Designing a nanobody against thioredoxin

The target was thioredoxin, a small protein known for thiol-disulfide exchange. The site was a patch formed by the tryptophan beside its cysteine pair and the neighboring loops, with helices and a strand along the edges.

Target sequence: MLLKTQSMPIEIVKIHSAEEFKQLKSDYSEKILIIDFWAVWCSPCMMFAPVFEKLQKELYKEFIFVKVNVDEVGAIAQEYRITGIPTTLFIKNDKVIHKVVGAVNEDHLRRVLEKLRSFT

Starting nanobody: QVQLQESGGGLVAAGGSLRLSCAASGNTSSLPLGGWYRQAPGKERELVASILGKALTDYADSVKGRFTISRDNAKNTVYLAMASLKPEDTAVYYCAAGSRKASFITGINEKSYDYWGQGTQVTVSS

This is the structural model for those sequences.
Amino acid sequence: MLLKTQSMPIEIVKIHSAEEFKQLKSDYSEKILIIDFWAVWCSPCMMFAPVFEKLQKELYKEFIFVKVNVDEVGAIAQEYRITGIPTTLFIKNDKVIHKVVGAVNEDHLRRVLEKLRSFT
Amino acid sequence: QVQLQESGGGLVAAGGSLRLSCAASGNTSSLPLGGWYRQAPGKERELVASILGKALTDYADSVKGRFTISRDNAKNTVYLAMASLKPEDTAVYYCAAGSRKASFITGINEKSYDYWGQGTQVTVSS
Repeated sequence: MLLKTQSMPIEIVKIHSAEEFKQLKSDYSEKILIIDFWAVWCSPCMMFAPVFEKLQKELYKEFIFVKVNVDEVGAIAQEYRITGIPTTLFIKNDKVIHKVVGAVNEDHLRRVLEKLRSFT
Repeated sequence: QVQLQESGGGLVAAGGSLRLSCAASGNTSSLPLGGWYRQAPGKERELVASILGKALTDYADSVKGRFTISRDNAKNTVYLAMASLKPEDTAVYYCAAGSRKASFITGINEKSYDYWGQGTQVTVSS
């Protein structure tokens, strides 16, 4: 029997610094972090946001949903070589295990998550 | 309605450095795409570097590691820092800016930009 010592975030985690992101990865290293890279000038990011929020509300007990504004914390976007937004990264054990480029619909994102569950 | 003014060009010896500036004036809101192009005599104009927002950048292979594009939103200015200059870098350099439609830095072409500067000459002597 494994005892959890850390509760899952109930809300989307908004990252405001590289240090906050490093801490989040450390705190939840064995969980899948789902990271939405976005910016205020990005119209497709605005269209994607409701999809991300809906899945977070349904799946927050299983996955950590994270948002990174690339203009606020450009160092994180540069570290992961983000070349377009929206981009969704999936990180486990401090490694990128999957990447989705562009605004995708709910069904697409659910299919990605199903595949990631089967490989864990 | 937006005007772009390049500065910082000139003559420099091979191995030297220059910093180009692209100052935007007028109605400059919602121009997240910035870029630098160059045209050498007898050649087509080619992309040098692109920037989307403050952090998303792309470079032509011929300048990677030598050139750096950056943005200062407070000054409405995009920069191109050029180091280790070669005679092959000799060209007229044009800055460009584009609107909110761009969300990917890869696949950007000349039609992605709404505004263009007049150009500044960079000459690299051997």

Numbering runs sequentially along each chain rather than following an antibody scheme. Every structure and binding verdict here was a computed prediction, not a measurement.

In the starting model, the binder's Pro32 (CDR1) and Leu52 (CDR2) rested against target Trp41. Further along CDR2, Lys54 met target Asp71, Ala55 sat against Gly74, and Leu56 lay across Ile82, Gly84 and Ile85. In CDR3, Ser103 and Ile105 made main-chain hydrogen bonds with target Ile85 and Thr83 respectively, while Phe104 covered Gly84 and Val101. Each mutant was built from the best design so far, which I call the working design, and compared with it.

1. Predicted engagement of the target by the S103D/F104Y mutant waned. In CDR3, Ser103 had hydrogen-bonded to the backbone of target Ile85, and Phe104 had touched Gly84 and Val101. The mutant could not be placed reliably. A carboxylate may be costly to bury against target backbone, but its effect could not be separated from that of the new hydroxyl next door.

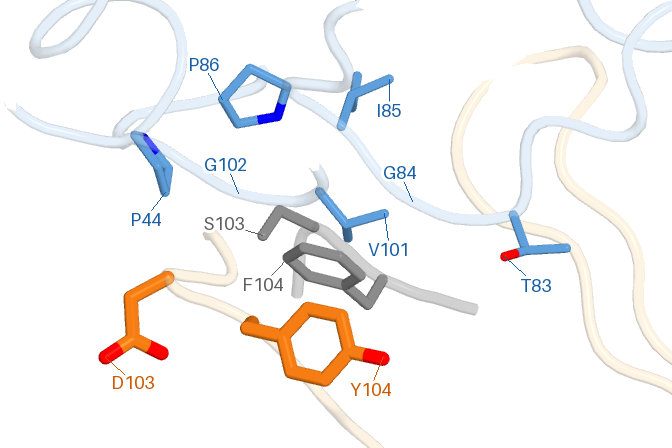
S103D/F104Y laid onto the earlier pose near target Gly84, Ile85 and Val101, with old side chains gray, new ones orange and target residues blue. These views use one predicted model apiece and draw its polar contacts as dashes; the text follows the consensus of the predictions, so the two can differ.

2. The binder was next modified through G53R/L56F in CDR2, and its predicted affinity fell sharply. Gly53 had only grazed target Trp41 and Asp71, while Leu56 had fitted against Ile82, Gly84 and Ile85. Both changes added bulk, so crowding was plausible, though there was no trustworthy pose to confirm it.

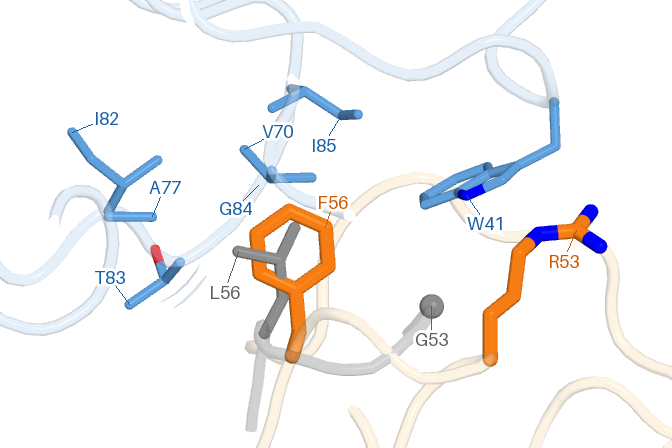
G53R/L56F with target Trp41, Val70, Ala77 and the Ile82 to Ile85 stretch.

3. The way I saw it, I108D was a non-event for predicted binding. Neither isoleucine nor aspartate held a lasting target contact at this CDR3 position, which probably explained why the charge was tolerated here. The starting sequence remained the working design.

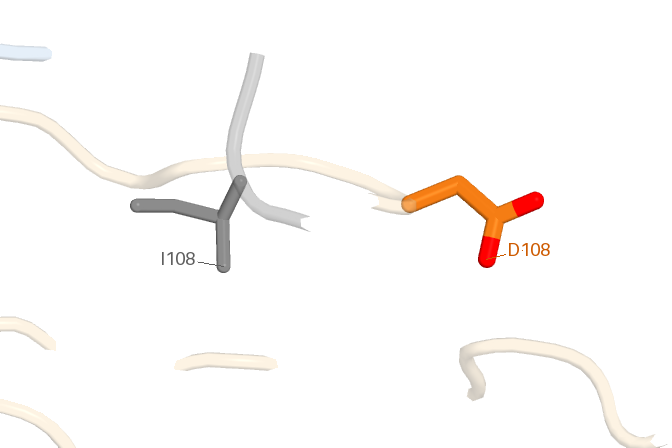
I108D with the old binder laid onto the new pose and no target residue near enough to draw.

4. Modelled engagement weakened with L52M. This CDR2 leucine had leaned on target Trp41, and with methionine the binding geometry became uncertain. Both side chains are hydrophobic, so my inference was that the indole ring preferred compact, branched leucine to a longer, more flexible chain.

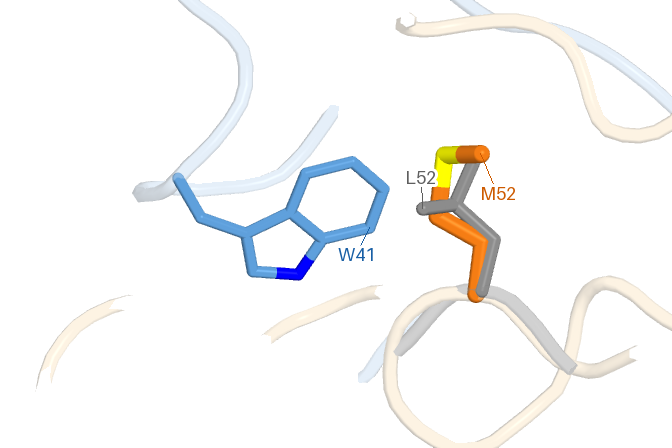
L52M beside target Trp41.

5. With G53H/F104V, the binder's expected affinity dropped. Histidine put a ring where CDR2 had just brushed target Trp41 and Asp71, and valine removed the CDR3 ring that had covered Gly84 and Val101. Crowding at one spot or lost coverage at the other could have been responsible, but no dependable pose emerged.

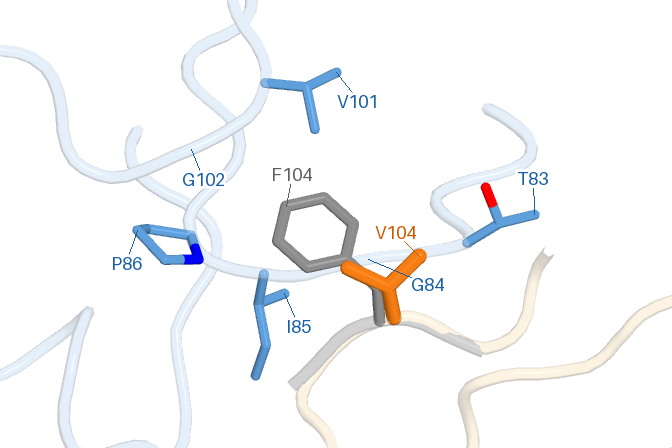
F104V with target Thr83 to Pro86, Val101 and Gly102.

6. I read P32H/D58N as a gain for predicted binding. In CDR1, His32 lay against target Trp41 as proline had, possibly offering the indole a better ring partner. Position 58 in CDR2 lost a negative charge but had no stable contact before or after. Neither change was tested alone, and both entered the working design.

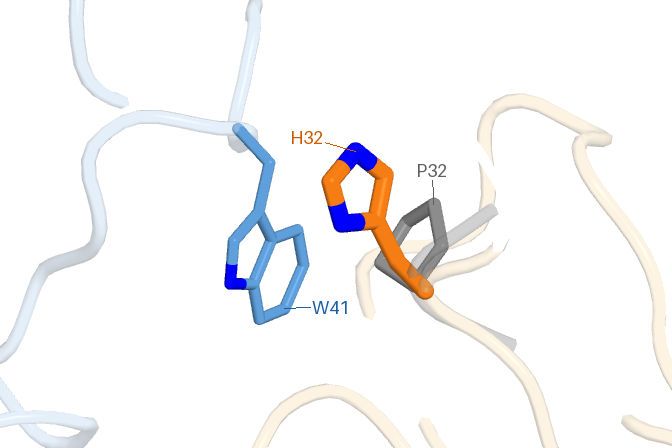
P32H beside target Trp41.

7. Computed engagement of the target intensified with S103Y. This CDR3 position kept its main-chain bond to target Ile85 and traded serine's additional hydrogen bond there for contact with Trp41, Cys42 and Pro44. The binder's Leu56 also picked up target Val70. The ring probably helped by covering a largely nonpolar surface beyond serine's reach, and Tyr103 was carried forward.

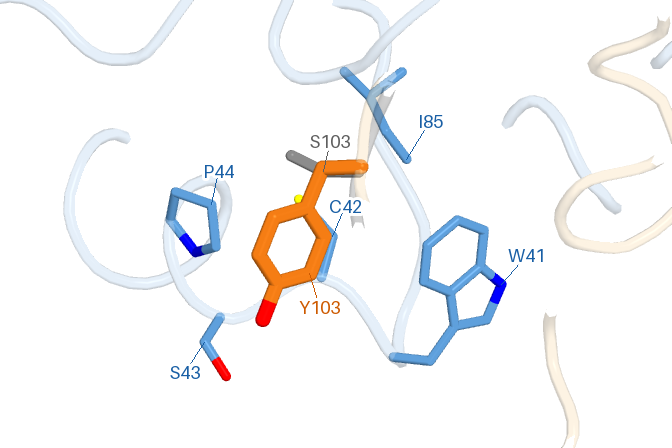
S103Y with target Trp41, Cys42, Ser43, Pro44 and Ile85.

8. The next changes were A55L/F104Y, and predicted affinity fell steeply. In CDR2, Leu55 reached target Asp71 as well as Gly74, but its neighbor Leu56 lost Ile82 and Gly84. In CDR3, Tyr104 kept phenylalanine's contacts and added hydrogen bonds to the target backbone at Ile85, Pro86 and Gly102, while Tyr103 bonded to Ser43. Extra hydrogen bonds evidently did not guarantee a better design, and the pair was dropped.

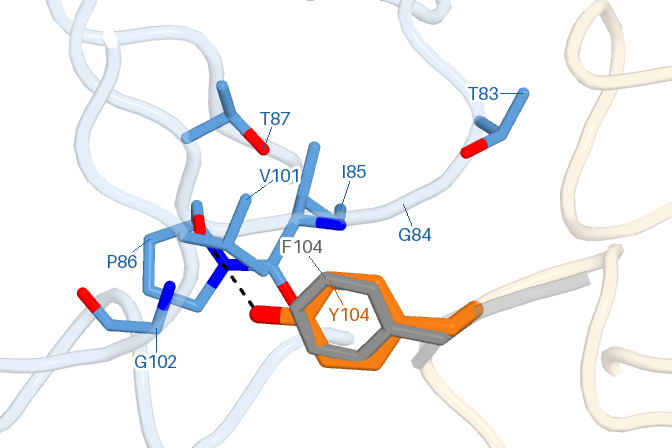
F104Y with target Thr83 to Thr87, Val101 and Gly102.

9. To my eye, I108D on the updated working design was a large loss for predicted binding. Where isoleucine had made no steady contact, Asp108 hydrogen-bonded to target Thr83, and the binder shifted. Its Ala55 and Thr57 bonded to target Gln78, and Asn58 met Thr83. Meanwhile Ala55 left target Gly74, Leu56 left Ile85, and Tyr103 left Trp41. A change that was neutral in mutant 3 now seemed to pull the binder away from useful packing, so its effect depended on the surrounding sequence.

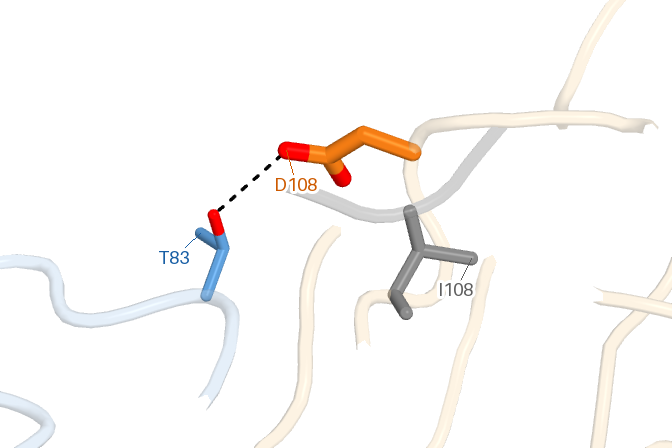
I108D near target Thr83, with the old binder laid onto the new pose.

10. Predicted engagement by the F104Y/I108D mutant waned greatly. Tyr104 extended its contacts to target Pro86 and Gly102, but Asp108 again bonded to Thr83 and the pose moved, giving up the same packing on Gly74, Ile85 and Trp41. The binder's Lys64 also came near target Arg81, a like charge. The resemblance to mutant 9 suggested that the aspartate was enough to explain the loss.

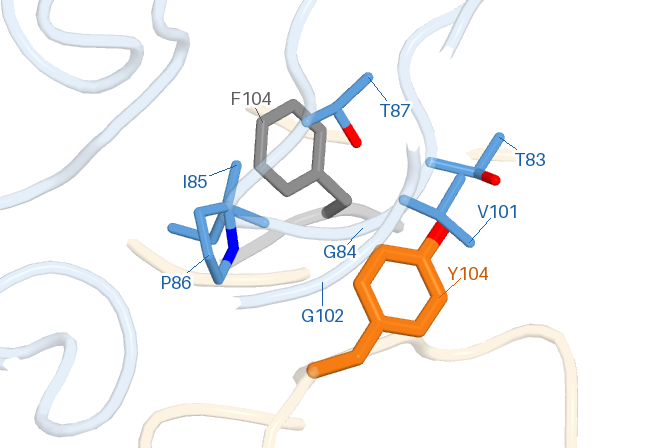
F104Y with target Gly84, Ile85, Pro86, Val101 and Gly102, the old binder laid onto the new pose.

11. The binder was then modified through A55L alone, and its modelled affinity plunged. Leucine retained target Gly74 and added Asp71, while the binder's Leu56 again lost Ile82 and Gly84. This change could therefore account for mutant 8 by itself. A target glycine allows a very close approach, and I suspect leucine propped CDR2 away from a surface that alanine fitted snugly.

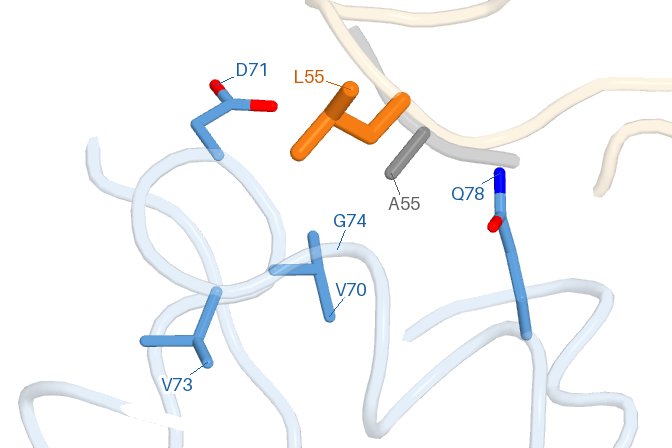
A55L with target Val70, Asp71, Val73, Gly74 and Gln78.

12. As I saw it, K54Y was a loss for computed binding. Either residue at this CDR2 position touched target Asp71 and hydrogen-bonded to it through the binder's backbone, so the contacts did not explain the result. Losing lysine's positive charge near the aspartate was one possible reason.

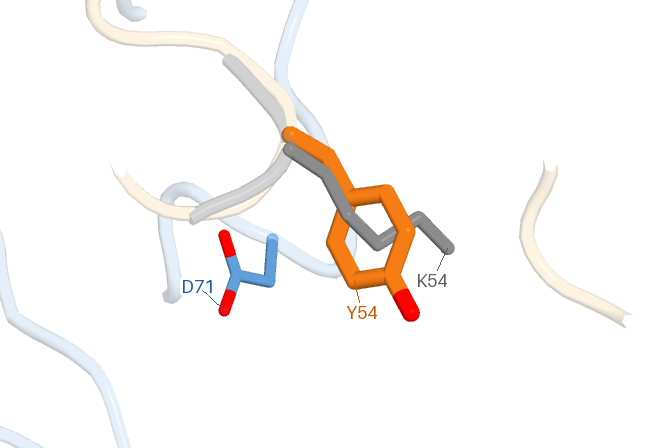
K54Y beside target Asp71.

13. Expected engagement of the target faded markedly with A55L/G107T. Position 107 in CDR3 had no persistent contact as glycine or threonine. Leu55 once more met target Asp71 and Gly74 as Leu56 came off Ile82 and Gly84, repeating the pattern of A55L alone.

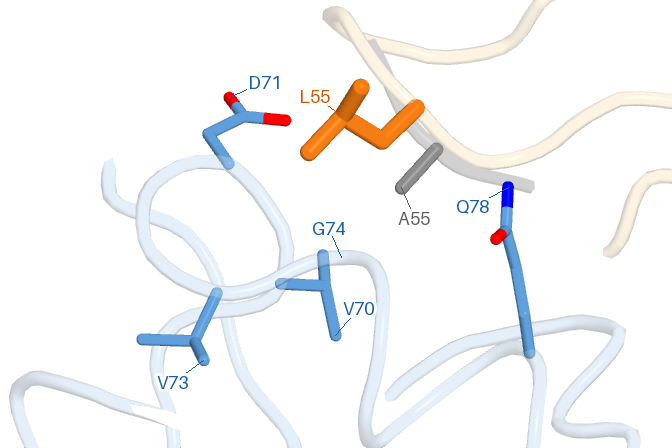
A55L among target Val70, Asp71, Val73, Gly74 and Gln78.

14. With L31I/F104Y, the binder's predicted affinity rose. Position 31 in CDR1 had no steady target contact in either form, and Tyr104 covered target Gly84, Ile85 and Val101 just as phenylalanine had. Elsewhere, Tyr103 gained a hydrogen bond to target Ser43, and Leu56 lost Val70. A subtle resettling of the loops was possible, but neither change could be credited separately. Both joined the working design.

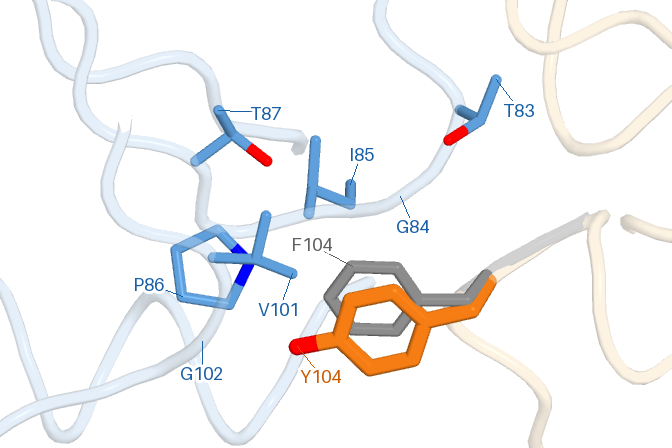
F104Y alongside target Thr83 to Thr87, Val101 and Gly102.

15. I took A55L/Y103D as a heavy loss for predicted binding. Ala55 had been resting on target Val70 and Gly74, while Tyr103 had covered Trp41, Cys42 and Pro44 and bonded to Ser43 and Ile85. The mutant had no convincing pose. Replacing that ring with a short, charged side chain probably suited the patch poorly, although A55L had already been very damaging alone.

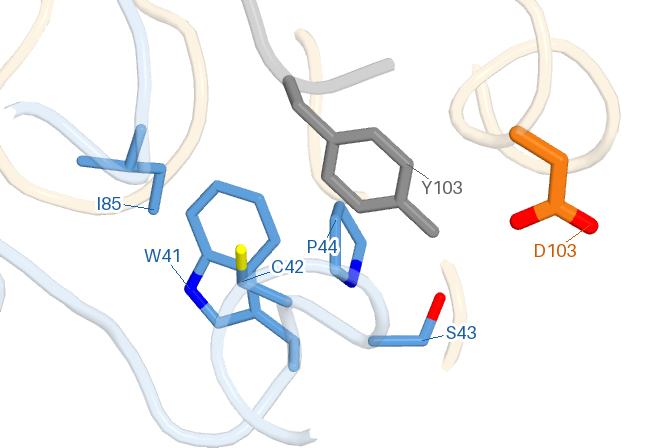
Y103D laid onto the earlier pose, with target Trp41 to Pro44 and Ile85.

16. Modelled engagement by the A55L/R100M mutant declined severely. In CDR3, Met100 only skimmed target Trp41, where arginine had made no lasting contact. Leu55 exchanged target Val70 for Asp71, Leu56 moved from Ile82 and Gly84 to Val70, and Tyr103 lost its Ser43 bond. A new hydrogen bond from Tyr104 to the backbone of target Ile85 did not make up the difference.

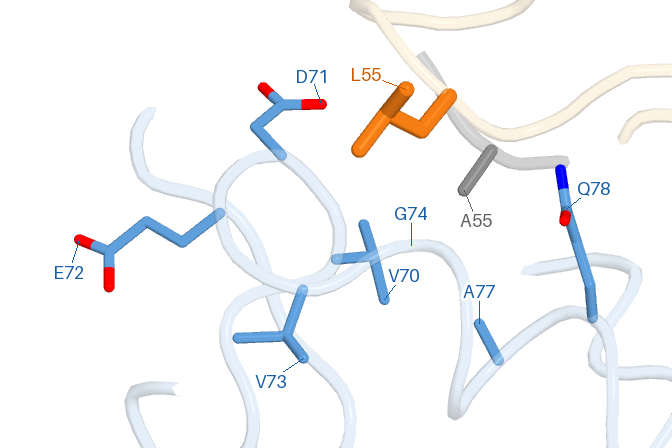
A55L with target Val70 to Gly74, Ala77 and Gln78.

17. The binder was modified through A55L/T106S, and its computed affinity fell a long way. In CDR3, Thr106 had sat against target Thr83, which serine, lacking the methyl group, hardly reached. Leu55 added target Asp71, and Leu56 again swapped Ile82 and Gly84 for Val70. Tyr104 gained bonds to the target backbone at Ile85 and Gly102, while Tyr103 lost Ser43. With A55L present, any separate cost of the serine stayed unknown.

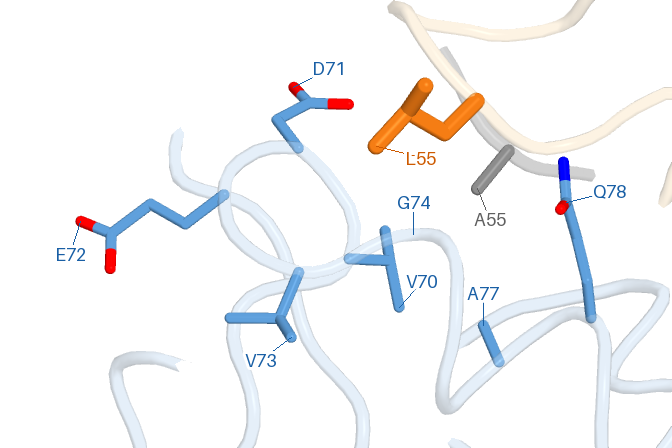
A55L facing target Val70 to Gly74, Ala77 and Gln78.

The best design overall was mutant 14, which carried L31I/P32H/D58N/S103Y/F104Y. It was predicted to bind far better than the start, and its interface was modelled with confidence.

Final nanobody: QVQLQESGGGLVAAGGSLRLSCAASGNTSSIHLGGWYRQAPGKERELVASILGKALTNYADSVKGRFTISRDNAKNTVYLAMASLKPEDTAVYYCAAGSRKAYYITGINEKSYDYWGQGTQVTVSS

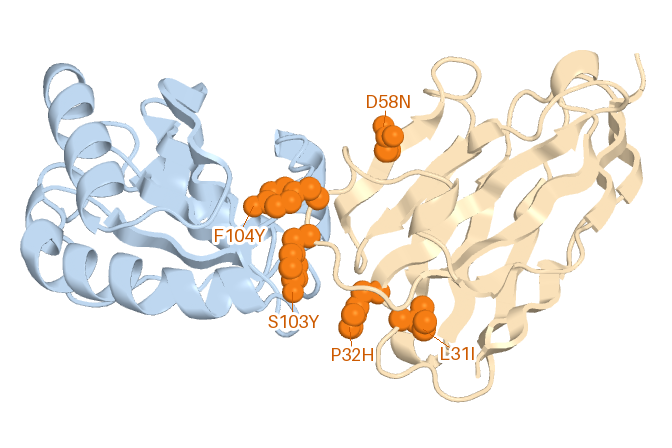
The whole final complex, with the target pale blue, the binder pale orange and side chains that differ from the start as orange spheres.

The predictions favored a binder that surrounded target Trp41 with rings and compact hydrophobic groups, here His32, Leu52 and Tyr103. The clearest single gain was tyrosine at 103, which also reached target Cys42 and Pro44. In CDR3, the favored arrangement kept main-chain bonds from Tyr103 to target Ile85 and from Ile105 to Thr83, with an aromatic ring at 104 over Gly84, Ile85 and Val101, and Thr106 against Thr83. In CDR2, it had lysine at 54 beside target Asp71, a small alanine at 55 against Val70 and Gly74, and leucine at 56 across Ile82, Gly84 and Ile85. P32H/D58N and L31I/F104Y were supported only as pairs.

The predictions disfavored leucine at 55 most consistently, along with methionine at 52, tyrosine at 54 and, once His32, Asn58 and Tyr103 were in place, aspartate at 108. Bulky residues at 53, phenylalanine at 56, aspartate at 103 and valine at 104 appeared only in losing pairs, so the case against each was weaker. Overall, keeping CDR2 closely seated and target Trp41 covered appeared to matter more than adding hydrogen bonds.